Side-chain swaps in a nanobody against an OriC-binding protein

The target was the OriC-binding nucleoid-associated protein of Enterobacteriaceae, possibly a single domain of it.

Target sequence: MTAQEYLLKFRKINSLESLEKLYDHLNYTLTDDQDIINMYRAADHRRAELVSGGRLFDLGQVPKSVWHYVQ

Starting nanobody: QVQLVESGGGLVQTGDSLRLSCAASGRTISGYTMGWFRQAPGKERELVAAIFAIRDITYYADFAKGRFTISRDNAKNMLYLRMSSLKPEDTAVYYCAASRLGASMLDPDQVAYWGQGTQVTVSS

The two are predicted to dock like this:
Amino acid sequence: MTAQEYLLKFRKINSLESLEKLYDHLNYTLTDDQDIINMYRAADHRRAELVSGGRLFDLGQVPKSVWHYVQ
Amino acid sequence: QVQLVESGGGLVQTGDSLRLSCAASGRTISGYTMGWFRQAPGKERELVAAIFAIRDITYYADFAKGRFTISRDNAKNMLYLRMSSLKPEDTAVYYCAASRLGASMLDPDQVAYWGQGTQVTVSS
């Protein structure tokens, strides 16, 4: 599954609490390394969107300043 | 705060091997995604290799596959890059990088901490 496909799944979630629950589940259940990396990329991206008040960004378009909030 | 200090660079000949080390201090790196980047003169900084937290998945740029090995020693708080079959094209400053973000090494803007770099020069 691609990072874009994971992002579309994560965009059904509108709270950080619910996102982290799904992330933890996927982190335990996924077995393919590339699939896990794609999921991590999408999860980081969705965290950035949620801390930006739910503002949507295309993959690769999150401003650098937003990444400082996602620690 | 995490501080990163690279070492092990130098002048070597084509075909040589070299091990780079990155000493981390301030916090343990066990929960961090870690990586090596390089920057040649006039070029942008590019990812060489990464270890993605939490699953410690290793990733290599195409030019590094089969020649370079990333590893870490959490007990010593060290990250390593073993480089073999070195080529003049590998000449660059090599930087250690760290972030809590799971896929952070795929985008340099997501890197939280950078080292100062260590020069690797490969002569023909």

The site was mostly helical, running from Y23 to R47 and from K64 to Q71 of the target. The nanobody met it with CDR2 and CDR3, and numbering ran sequentially along each chain. All structures and outcomes were computed, with each swap judged by its predicted interface, and nothing was measured. The parent sequence was the best design at each point.

The first candidate, R55I+D109L, scored far below the starting sequence. In CDR2, R55 had hydrogen-bonded to the backbone of target N27 and L30 and touched I36, while D109 in CDR3 had rested against target K64. Both charges gave way to hydrocarbon, and no reliable pose emerged. The two swaps could not be weighed separately.

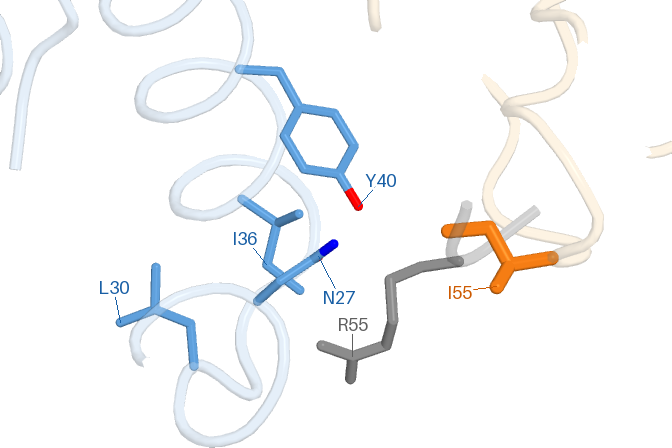
R55I laid onto the earlier pose near target N27, L30 and I36, with the old side chain gray, the new one orange and target residues blue. Only one of the repeated predictions is pictured each time, with dashes for its possible hydrogen bonds; some don't hold up in repeat predictions, and the text doesn't count them.

I57Y was computed to be unfavorable. I57 in CDR2 had lain against target D33, I36 and I37. The tyrosine could not be placed with confidence, so the cause was unclear, though its larger ring may have lacked room in this parent sequence.

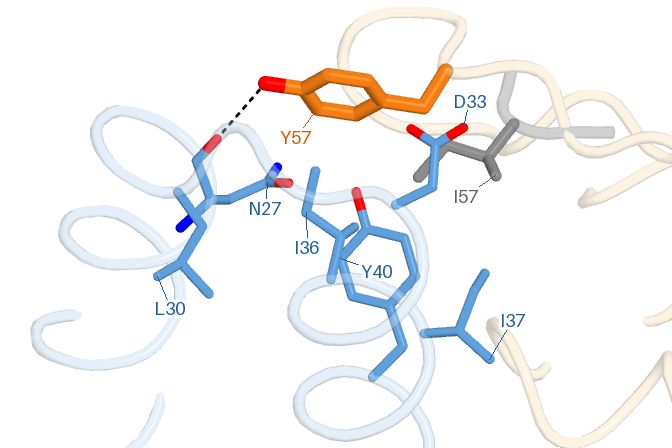
I57Y near target D33, I36, I37 and Y40.

A103L scored above the parent sequence and was kept. The CDR3 alanine had touched target Y40 and R41, with a backbone hydrogen bond to D44, whereas the leucine lay against D44, W67 and V70. The loop appeared to resettle, as binder R100 gained a hydrogen bond to the W67 backbone and binder S104 bonded to D44 through its own backbone. R55 also gained contact with target N27. Covering the nonpolar W67 and V70 plausibly accounted for part of the improvement.

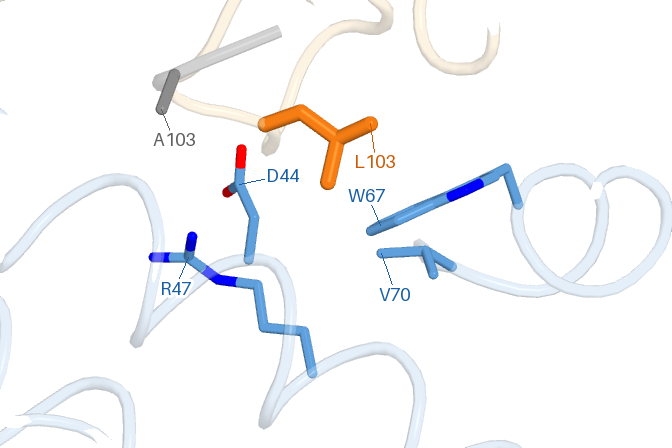
A103L near target D44, W67 and V70, with the old binder laid onto the new pose.

With L103Q, the candidate fell far below the parent sequence and had no dependable pose. Glutamine would have put a polar amide where leucine covered target W67 and V70, which suggested a need for a nonpolar side chain there.

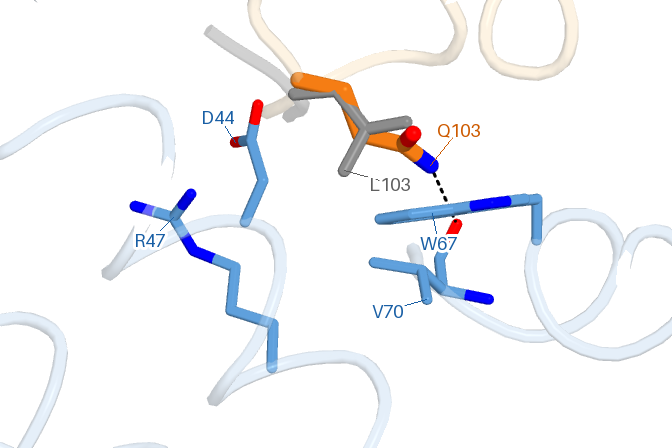
L103Q near target D44, W67 and V70.

F52S was computed to be favorable and joined A103L in the parent sequence. The CDR2 phenylalanine had contacted target I37 and Y40, and serine kept only Y40. Binder I57, however, now reached Y40 too. Removing the ring may have let CDR2 settle more closely around that tyrosine.

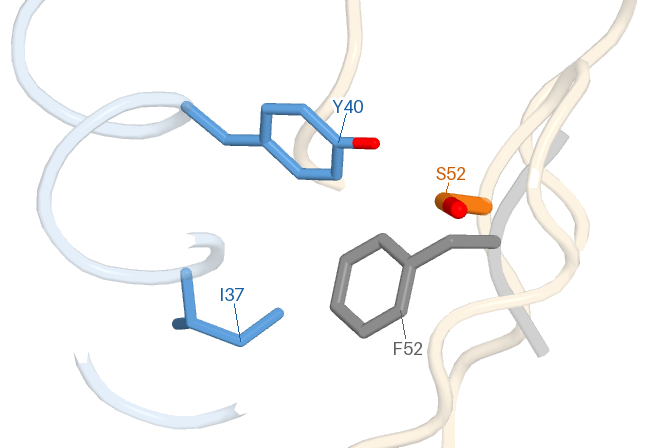
F52S beside target I37 and Y40.

R55K+Y59F scored far below the parent sequence, with no trustworthy pose. Lysine kept the charge of R55 but lacked the guanidinium group suited to bonding with the backbone at both N27 and L30 of the target. Y59, which had leaned on target I37, kept its ring but lost its hydroxyl. Either change could have been responsible.

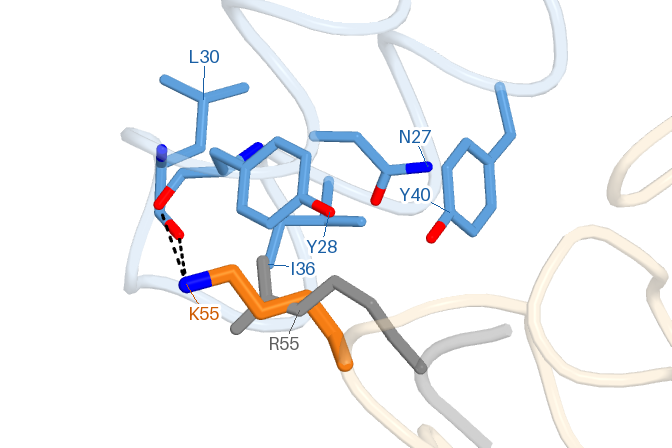
R55K near target N27, L30 and I36.

G102P+M105G was computed to be strongly unfavorable. The backbone of binder G102 had hydrogen-bonded to target R47. M105 had spanned target I37, Y40, R41 and D44 and made a backbone hydrogen bond to D44. Proline would have restricted the loop and glycine removed a broad contact surface, but the pose was too uncertain to show what happened.

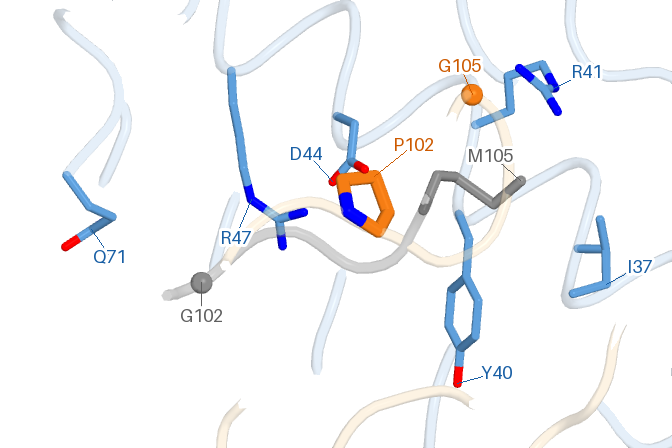
G102P+M105G laid onto the earlier pose near target I37, Y40, R41, D44 and R47.

G102V alone also scored far below the parent sequence. The nanobody adopted a different pose, in which valine touched target Y23 and Y40 and its backbone bonded to D44 instead of R47. The original arrangement probably depended on glycine's small size or backbone freedom.

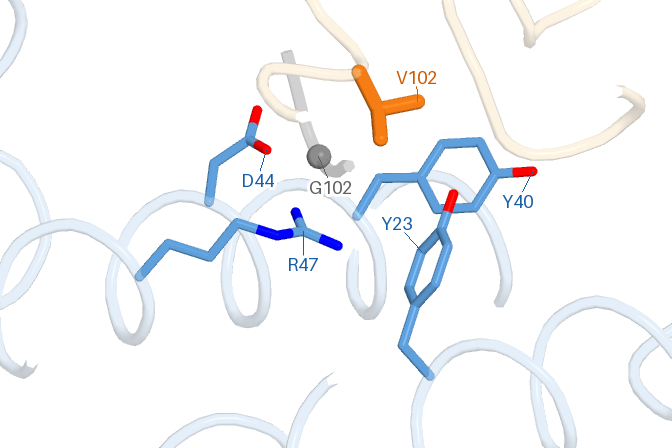
G102V among target Y23, Y40, D44 and R47, with the old binder laid onto the new pose.

L101P+S104F scored above the parent sequence, and both swaps were carried forward. L101 had only grazed target Q71, whereas proline sat against it and may have stiffened CDR3. At 104, phenylalanine traded the serine's hydrogen bond to target Y23 for packing against that residue, while retaining the Y40 contact and the backbone bond to D44. An aromatic ring seemed well suited to two tyrosines, although neither swap was tested alone.

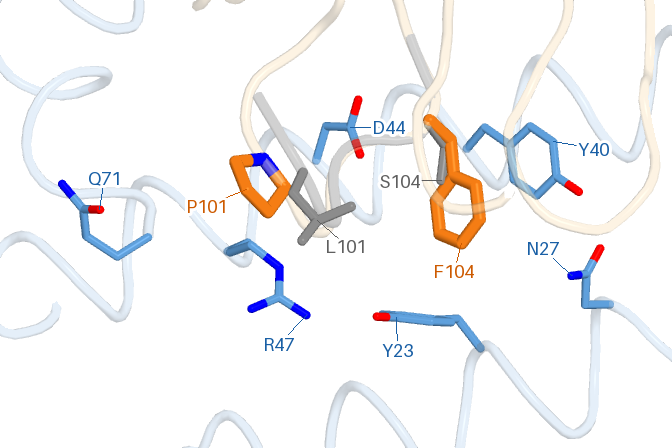
L101P+S104F near target Y23, Y40, D44 and Q71.

R55N+L103I came out far below the parent sequence and gave no reliable pose. Asparagine was probably too short to replace arginine's bonds to the backbone of target N27 and L30. Isoleucine was as nonpolar as leucine, but it branched closer to the backbone and may have fitted W67 and V70 differently. Their separate effects remained unknown.

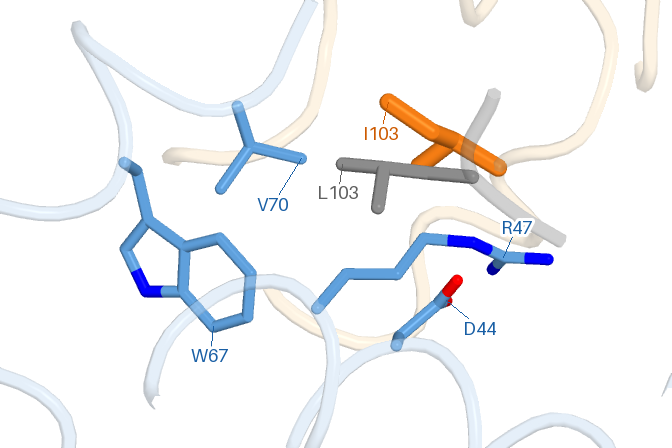
L103I near target D44, W67 and V70.

On its own, R55S was computed to be strongly unfavorable. The complex could no longer be modelled confidently. Serine could donate a hydrogen bond, but presumably lacked the reach to meet the backbone of target N27 and L30.

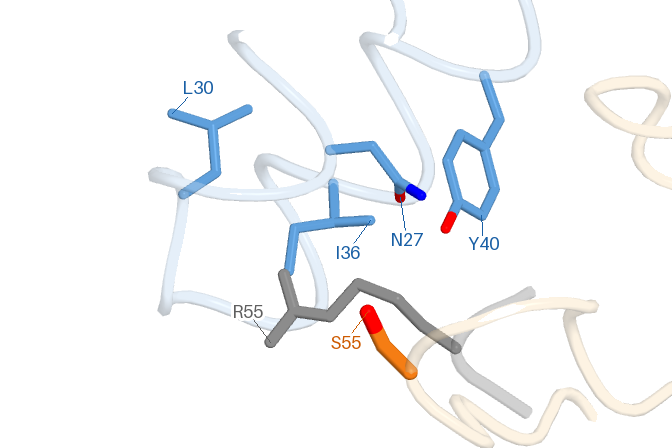
R55S near target N27 and L30.

R55I, this time alone, scored far below the parent sequence, again without a dependable pose. Isoleucine offered bulk but no side-chain hydrogen bonds for target N27 and L30. Together with the serine result, this suggested that position 55 needed both length and hydrogen-bond donors.

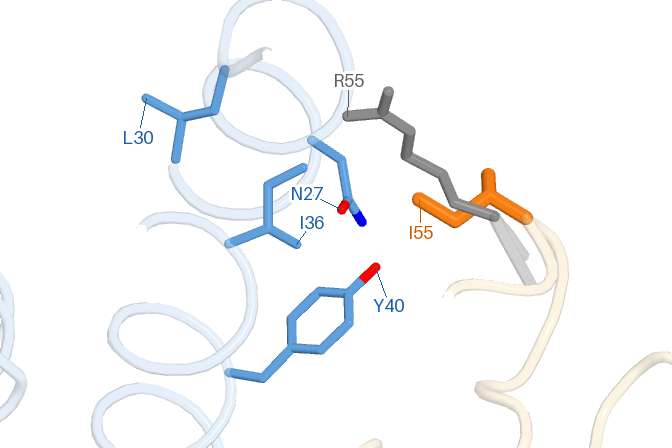
R55I near target N27, L30 and I36.

M105T was computed to be strongly unfavorable. Threonine kept the contacts with target Y40 and R41 and the backbone bond to D44, and added another hydrogen bond to D44, but it no longer reached I37. Binder F104 picked up target R47, yet the salt bridge from binder D107 to R41, the contact of D109 with W67 and the hydrogen bond from Q110 to D44 all disappeared. The long methionine seemed to support the surrounding CDR3 contacts as well as its own.

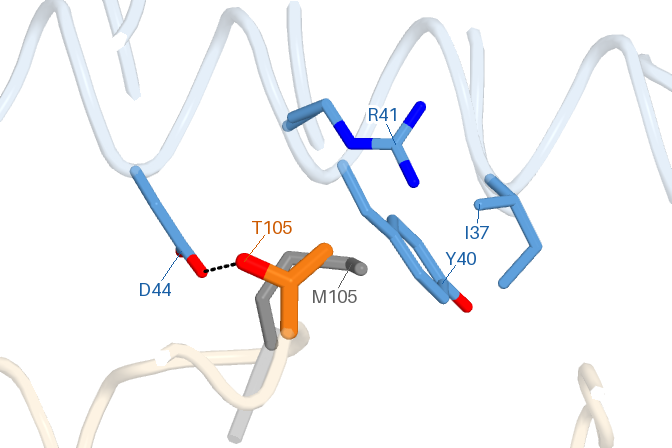
M105T among target I37, Y40, R41 and D44.

R100P+L103T scored far below the parent sequence. R100 had bonded to the backbone of target W67 and lain along W67, H68 and V70, while proline touched only Q71. Threonine at 103 lost W67 and merely brushed D44, R47 and V70. Both swaps thus drew away from the W67 patch, a likely cause that could not be divided between them.

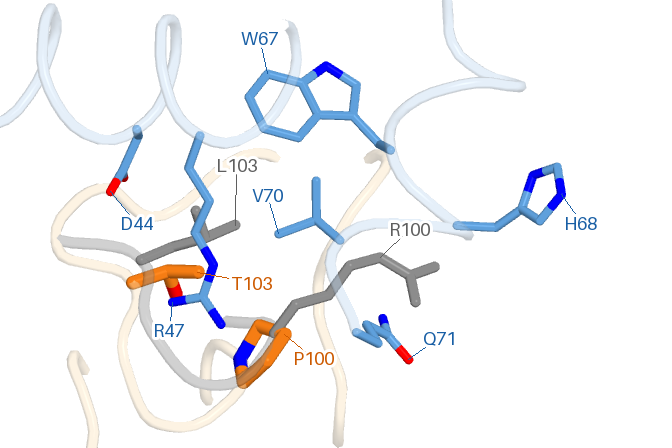
R100P+L103T near target D44, W67, H68, V70 and Q71.

I57Y, tried on the current parent sequence, scored above it and was kept. Isoleucine had contacted target I36, I37 and Y40. Tyrosine held all three and also lay against D33 and hydrogen-bonded to it, although binder D109 lost its contact with W67. The same swap had been unfavorable in the starting sequence. F52S may have made room for the ring, but the three CDR3 swaps had also been made since then.

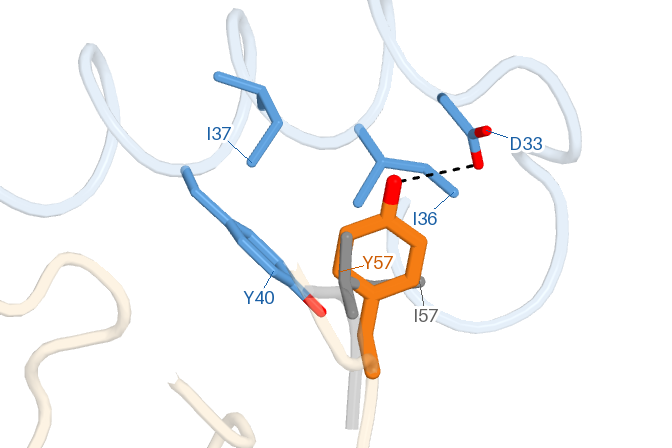
I57Y against target D33, I36, I37 and Y40.

S52F+P101L, which restored two starting residues, was computed to be strongly unfavorable and left no trustworthy pose. S52 had by then formed a hydrogen bond to target Y40, and P101 had rested on Q71. Phenylalanine could not make that bond and may have crowded binder Y57, while leucine would have loosened CDR3. Neither reversal was tested separately.

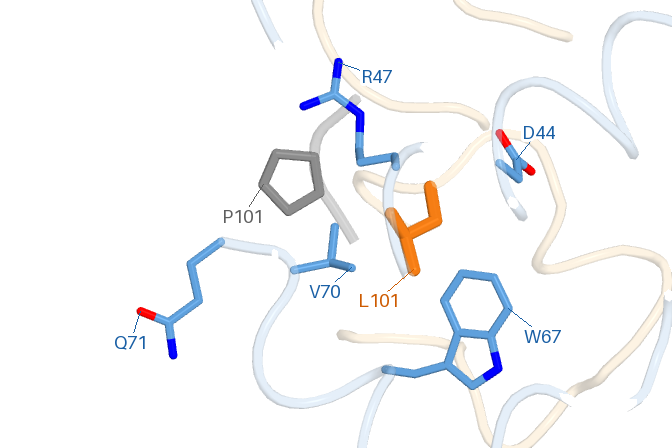
P101L laid onto the earlier pose near target V70 and Q71.

The best design carried F52S+I57Y+L101P+A103L+S104F. It scored far above the starting sequence, and its interface was predicted with confidence.

Final nanobody: QVQLVESGGGLVQTGDSLRLSCAASGRTISGYTMGWFRQAPGKERELVAAISAIRDYTYYADFAKGRFTISRDNAKNMLYLRMSSLKPEDTAVYYCAASRPGLFMLDPDQVAYWGQGTQVTVSS

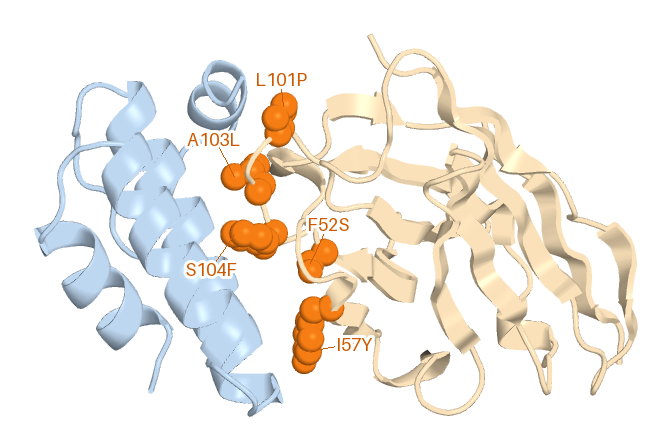
The final complex, with the target pale blue, the binder pale orange and the side chains that differ from the start as orange spheres.

In CDR2, the predictions favored arginine at 55, reaching the backbone of target N27 and L30, and a small serine at 52 beside Y40. Once the other swaps were present, they favored tyrosine at 57, covering I36, I37 and Y40 and bonding to D33.

In CDR3, they favored glycine at 102 by target R47, leucine at 103 on W67 and V70, and a long methionine at 105 across I37, Y40, R41 and D44. Proline at 101 and phenylalanine at 104 were favored as a pair, meeting Q71 and the Y23, Y40 and A43 surface, respectively. Around these, the final model placed binder R100 on W67 and H68, D107 in a salt bridge with R41, and Q110 and the backbone of 104 and 105 in hydrogen bonds with D44.

The predictions weighed against replacing R55, adding a side chain at 102, putting a polar residue at 103 or shortening M105. They also cautioned against judging a swap apart from its parent sequence, since tyrosine at 57 was unfavorable in one and favorable in another.